Side-chain substitutions in a nanobody against a DUF1311 protein

The target was a DUF1311 domain-containing protein from Ignavibacteria: MKLLITGMLFILLTNIAFGQENETEKHPIDIKVEECIANESNQTTIGMINCIQTAMEEWDAELNKYYKRLMNTLNTDEQEKLRDAQRQWLVFRDKEFEFIGMRYGKMEGTMFNIIEADSRSNIVRQRALELKSYYDILIFE

The starting nanobody, numbered sequentially along its chain, was: QVQLVESGGALVQPGGSLRLSCAASGFTSRILVMRWYRQAPGKEREWVAGMNAFDGVASYEDSVKGRFTISRDDARNTVYLQMNSLKPEDTAVYYCNVDADGSYWGQGTQVTVSS

The predicted pose of the binder on its target:
């Protein structure tokens, strides 16, 4: 009994640890944007920004997918807390976009348009991955 | 080929309003960012406002926030700067700047706020 419980717990902990900390499996969206930017025809400011903007739109869709999955699984009290947190995150995102636009809008050089696009995309990506992590842990058992 | 033409600059009294226009033509690539700059006599050019072309999120220099609004009309390929509650320190030549396949500038339009 103790040996079987210890073995099952070790397997669960190992899987959780690898799933939470391990980035050896890149997200399909990350692979897609890397391949898009690596394409020779996209080696321009506009080409790179188009790749990044597409990735940001896909991260937004990914975010909404996991938000919906969480809301379909969480209990009522948890749903209310996540809904409130997500509303505040939308306010945060918009204010960060304003700050990023101000920070890089003052800079001359079209390279800062790439940096701005990447910074904006990363804000959405981070939230999408956070919601995915909440969901993956929730359904682990 | 690419042209940016500002208009709407004028002499106004303090507290007045103006709307600047920047007509864009000749672009063959996607516009990424639209901006307004200004330059007062003897000063360096300063950023006033900018807008991301993908979602229209705007940002403003602190001294104009709440008084100035950047906007656009995609059907007319025109960028606007609505300036309200004008102050003498807003006196400057105002420049439209657009980033696309390169960075493009208009000729400027003079705004004078006389107390």
């Amino acid at each position: 009994m103790k040996l079987l419980i210890t073995g099952m717990l070790f397997i669960l902990l190992t899987n959780i640890a690898f799933g939470q900390e391990n980035e050896t499996e890149k997200h399909p969206i990350d692979i897609k944007v890397e391949e898009c930017i690596a394409n020779e025809s996209n080696q321009t400011t506009i080409g790179m920004i188009n790749c990044i903007q597409t990735a940001m739109e896909e991260w937004d869709a990914e975010l909404n997918k996991y938000y919906k999955r969480l809301m379909n699984t969480l209990n009522t009290d948890e749903q209310e807390k996540l809904r409130d947190a997500q509303r505040q995150w939308l306010v945060f995102r918009d204010k960060e976009f304003e700050f990023i636009g101000m920070r890089y809008g003052k800079m001359e050089g079209t390279m800062f348009n790439i940096i701005e696009a990447d910074s904006r995309s990363n804000i959405v990506r981070q939230r999408a991955l956070e919601l995915k992590s909440y969901y993956d842990i929730l359904i682990f058992e | 080929q690419v042209q940016l033409v500002e208009s709407g600059g004028a002499l106004v009294q303090p507290g007045g309003s103006l709307r600047l226009s920047c007509a864009a033509s000749g672009f063959t690539s996607r516009i990424l960012v639209m901006r307004w700059y200004r330059q007062a006599p003897g000063k360096e050019r300063e950023w006033v406002a900018g807008m991301n072309a993908f979602d229209g999120v705007a940002s403003y220099e602190d001294s104009v926030k709440g008084r100035f609004t950047i906007s656009r009309d995609d059907a007319r390929n025109t960028v606007y700067l609505q300036m309200n509650s004008l102050k003498p320190e807003d006196t400057a030549v105002y420049y439209c700047n657009v980033d696309a396949d390169g960075s493009y500038w208009g000729q400027g339009t003079q705004v004078t706020v006389s107390s």

All structures and binding effects described here were computed, not measured.

1. A58->K replaced a binder CDR2 alanine that grazed target E98. The predicted outcome was a loss of binding. The variant could not be placed reliably on the target, so no contacts explained the loss.

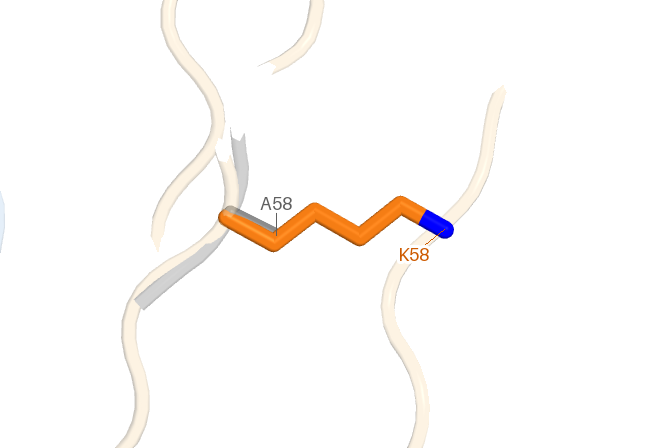
A58->K, with the old side chain gray and the new one orange; target residues, blue in other close-ups, are too distant to appear. Dashes in these pictures mark polar contacts in a single prediction; some don't hold up in repeat predictions, and the text doesn't count them.

2. N52->A/D101->V changed a CDR2 asparagine resting on target R120 and a CDR3 aspartate that brushed target I46. Once both were in the sequence, predicted affinity was far lower. No dependable pose emerged, and neither substitution could be blamed alone.

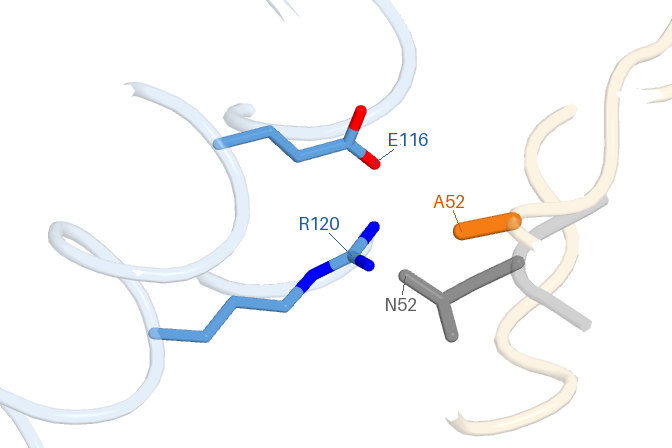
N52->A with target E116 and R120.

3. V33->K replaced a CDR1 valine that only just reached target N113. Binding was evaluated, and the substitution helped in the model, making this variant the running best. The lysine lay against target G105, hydrogen-bonded to N113 and formed a salt bridge with E116. Its length and charge probably reached partners that valine could not, outweighing contacts lost around target F97, E98 and M102.

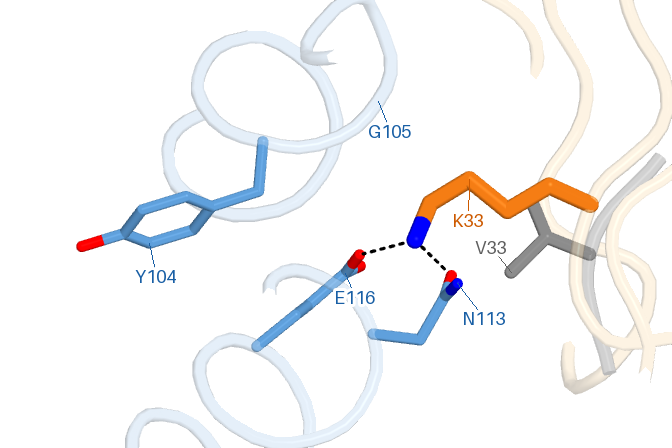
V33->K with target Y104, G105, N113 and E116.

4. R30->N shortened a CDR1 arginine that leaned on target I46 and hydrogen-bonded to N50 and Q53. In the modelled complex, this was an affinity-neutral change, and it was not kept. The asparagine merely skimmed I46, and binder D55 lost its salt bridge to target R120, suggesting that neither residue's bonds were indispensable.

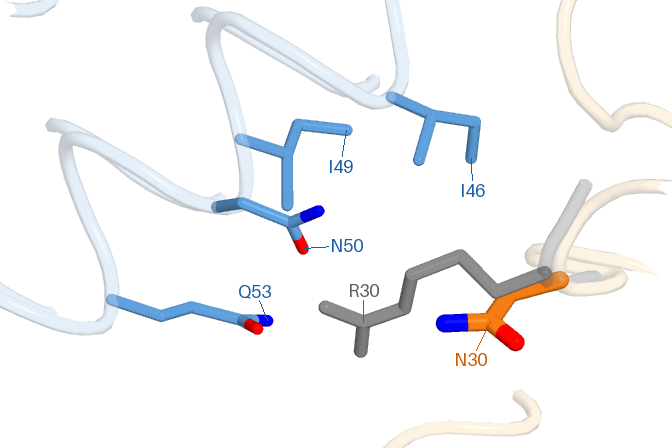
R30->N with target I46, I49, N50 and Q53.

5. S29->G/G102->D altered CDR1 and CDR3 residues in faint contact with target I46 and T110, respectively. The outcome was a predicted gain in binding, and the pair joined the running best. Both positions stayed peripheral, but binder D101 gained hydrogen bonds to target T44 and the T45 backbone. The benefit may have come indirectly, through better seating of the loops.

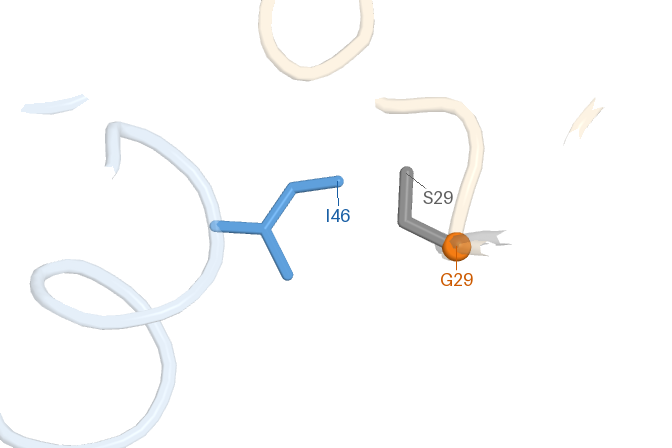
S29->G with target I46.

6. G29->P/D101->Y replaced the glycine near target I46 and the aspartate that now hydrogen-bonded to target T44 and the backbone of T45 and I46. With both in place, computed affinity was much lower. No reliable pose was found. Tyrosine may have been too large for that backbone site, or proline may have strained CDR1.

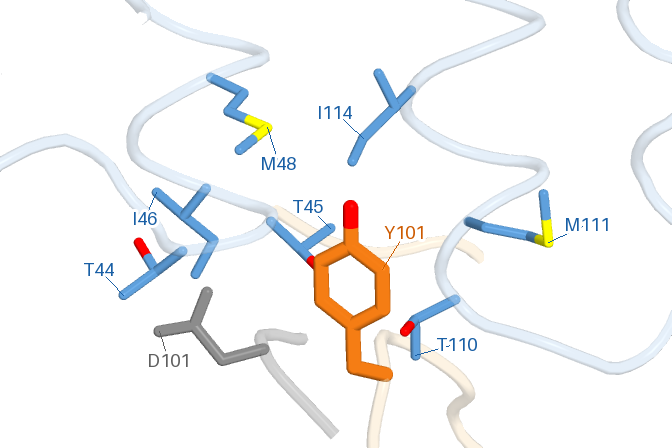
D101->Y, overlaid on the earlier design's pose, with target residues including T44, T45, I46 and T110.

7. D55->Y/D101->L exchanged the CDR2 aspartate paired with target R120 and the CDR3 aspartate bonded to target T44, T45 and I46. On evaluation, the pair badly hurt predicted binding. The model gave no trustworthy placement, plausibly because leucine's side chain cannot hydrogen-bond and tyrosine offers arginine no countercharge.

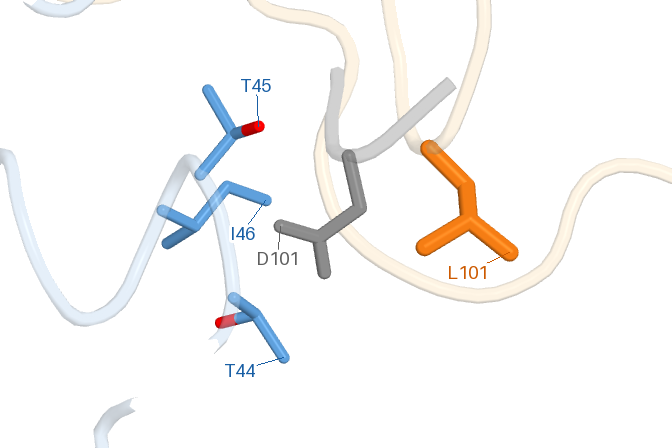
D101->L with target T44, T45 and I46.

8. R35->S/D102->N changed a CDR1 arginine hydrogen-bonded to the target backbone at G105 and M107, plus an aspartate grazing target T110. In the computed complex, this was an affinity-reducing change. Serine made no lasting contact, asparagine stayed marginal, and binder R30 and K33 lost some contacts. Serine may have left a gap, although the charge lost at 102 could also have mattered.

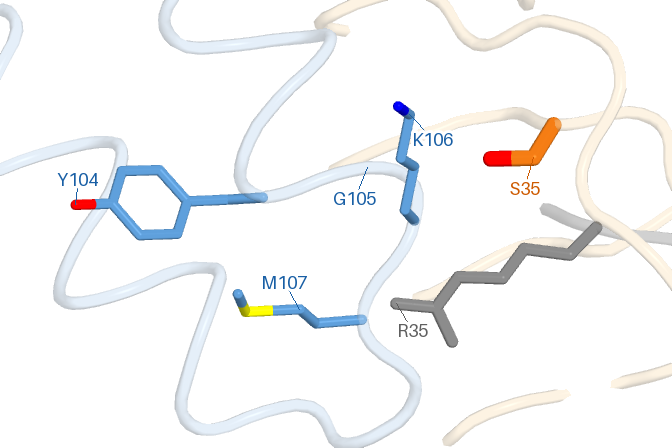
R35->S with target Y104, G105, K106 and M107.

9. A53->S/D101->N replaced a CDR2 alanine with no stable target contact and the aspartate bonded to target T44, T45 and I46. The computed outcome was a gain in binding, and this variant became the running best. Serine remained unengaged, while asparagine kept the hydrogen bonds and also nestled against T44. A neutral amide may suit this site better, though it was not tested alone.

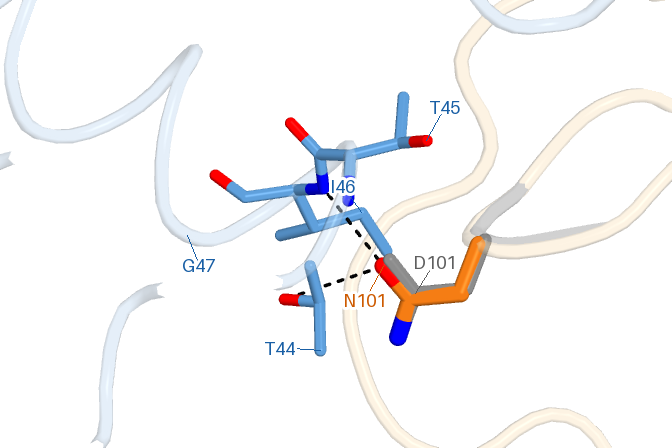
D101->N with target T44, T45, I46 and G47.

10. D55->Q/A100->H changed the salt-bridge partner of target R120 and a CDR3 alanine lightly touching target T45, I46 and T110. Once both were present, expected affinity was lower. Glutamine contacted target F97 and hydrogen-bonded to R120, and histidine rested on I46. These contacts apparently did not make up for the lost charge pair and binder R30's lost hold on target I46 and Q53.

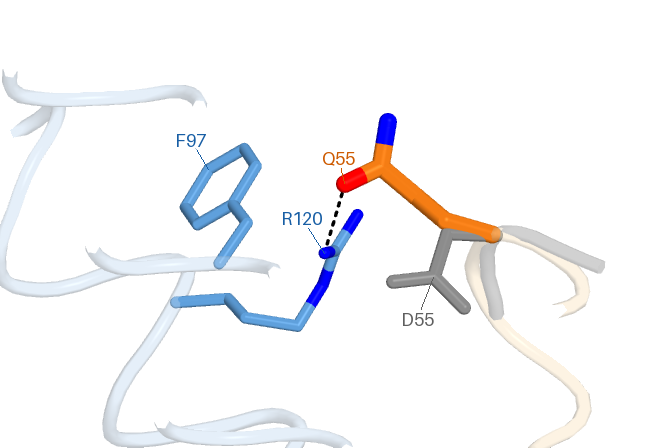
D55->Q with target F97 and R120.

11. F54->V/D55->M replaced a CDR2 phenylalanine seated against target I49, Q53, E116, A117 and R120, along with the aspartate paired with R120. Binding was modelled, and the pair hurt it. Valine scarcely reached Q53, while methionine lay uncharged along R120. Losing the ring's broad coverage, the salt bridge or both was the likely cause.

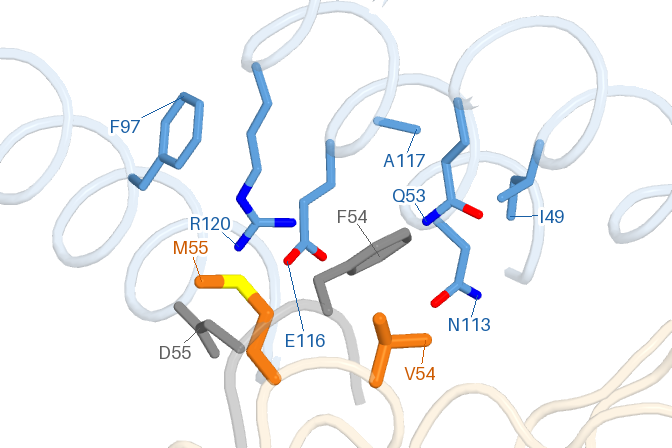
F54->V/D55->M with target residues including I49, Q53, F97 and R120.

12. R35->I replaced the arginine bonded to the backbone of target G105 and M107. For the complex, this was predicted to be affinity-neutral, and the running best stood. Isoleucine only brushed G105. Binder K33 traded target N113 and E116 for the M107 backbone, perhaps covering part of the arginine's role.

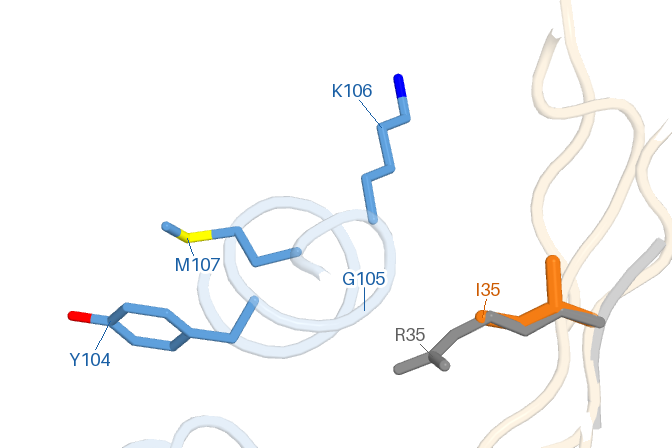
R35->I with target Y104, G105, K106 and M107.

13. R35->W/D55->I changed that same arginine and the aspartate facing target R120. The outcome was a large predicted loss of binding. Tryptophan pressed against target G105 and K106, and isoleucine against F97. Binder K33 again left target N113 and E116, but that had been tolerated with R35->I, so the bulky ring or the missing charge at 55 seemed likelier causes.

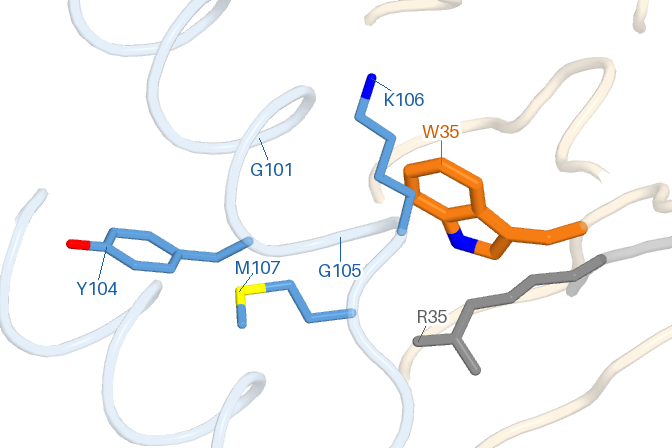
R35->W with target G101, Y104, G105, K106 and M107.

14. S59->G removed a CDR2 side chain that skimmed target M102. With glycine in the sequence, predicted affinity was essentially unchanged, and the substitution was not kept. Glycine had no persistent contact and no others changed, suggesting that the serine contributed little.

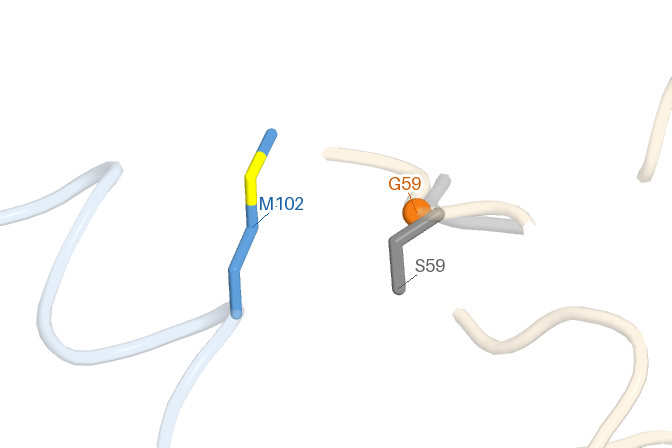
S59->G with target M102.

15. D55->S/A100->L replaced the aspartate paired with target R120 and the alanine bordering target T45, I46 and T110. When evaluated, the pair hurt computed binding. Serine hardly reached target F97 and R120, and leucine engaged no more than alanine had. The missing salt bridge offered a plausible reason, despite a new hydrogen bond from the binder's F54 backbone to R120.

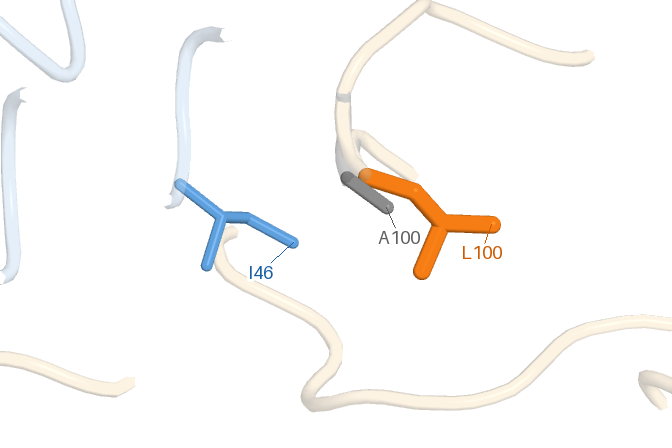
A100->L with target I46.

16. R35->Y/F54->L changed the arginine bonded to target G105 and M107 and the phenylalanine spanning target I49, Q53, E116, A117 and R120. In the modelled complex, this was a strongly affinity-reducing change. Tyrosine lay against G105 and bonded to its backbone, but leucine only grazed Q53. Lost aromatic packing probably contributed, as might the added bulk at 35.

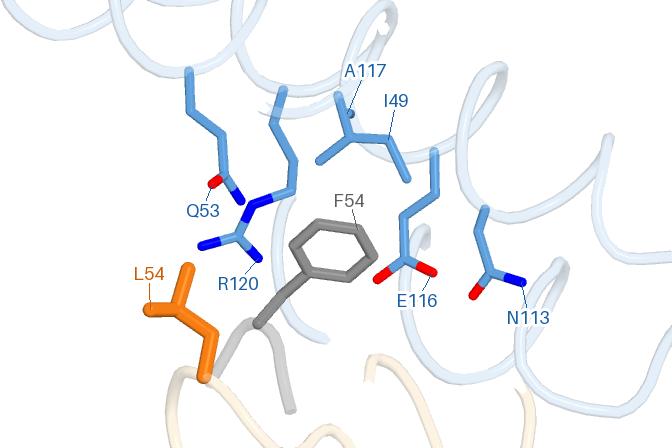
F54->L with target residues including I49, Q53, E116, A117 and R120.

17. L32->D put a charge in place of a CDR1 leucine lying against target I46, I49 and N113. The predicted outcome was no real change in binding, and leucine was retained. Aspartate kept only N113, while binder F54 shifted from target I49, E116 and A117 toward M56 and F97, which may have compensated.

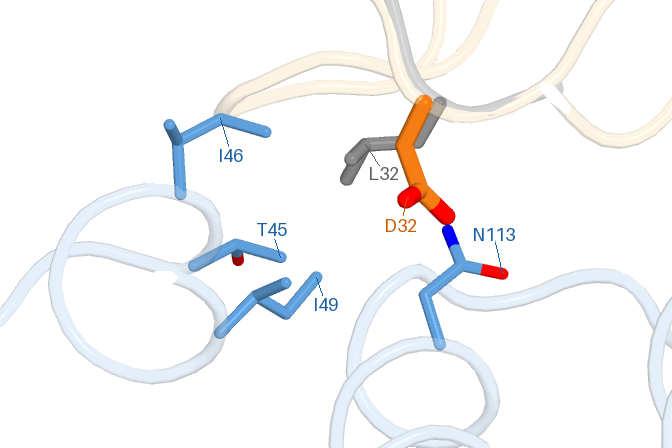
L32->D with target T45, I46, I49 and N113.

The best design overall was variant 9, carrying S29->G/V33->K/A53->S/D101->N/G102->D. It was predicted to bind far better than the starting nanobody, with moderate confidence in the modelled interface.

Its sequence was: QVQLVESGGALVQPGGSLRLSCAASGFTGRILKMRWYRQAPGKEREWVAGMNSFDGVASYEDSVKGRFTISRDDARNTVYLQMNSLKPEDTAVYYCNVDANDSYWGQGTQVTVSS

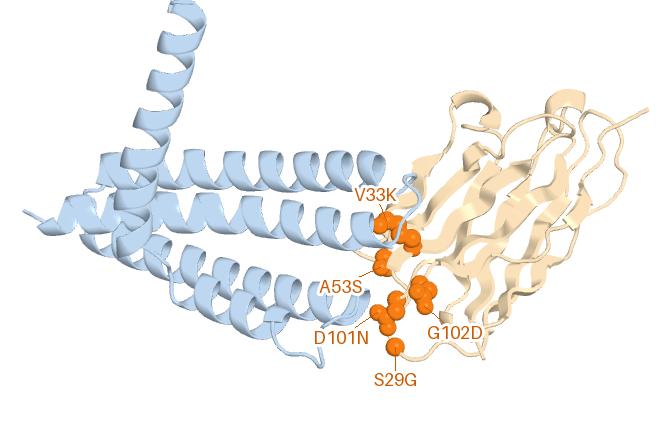
The final complex, with the target pale blue, the binder pale orange and the substituted side chains as orange spheres.

Against this target, the predictions favored a long, positive side chain at binder position 33, where lysine reached target N113 and E116 and gave the only gain traceable to a single substitution. At binder position 101 they favored a compact hydrogen-bonding residue, asparagine or aspartate, facing target T44 and the T45 and I46 backbone. In CDR2 they favored phenylalanine at 54, spread across the target's helices, and aspartate at 55, opposite target R120. Binder framework residues Y37, R45, W47 and W105 held the target loop at K106 and E108, and binder D99 bonded to target N113, but none of these was varied.

The predictions argued against hydrophobic or aromatic residues at binder position 101, smaller aliphatic residues at 54, uncharged residues at 55, and serine or large rings at 35. All of that evidence came from paired substitutions, whereas lysine at 58 was unfavorable on its own. The binder tolerated R30->N, L32->D, R35->I and S59->G individually, so a contact seen in the model was not always one that predicted binding depended on.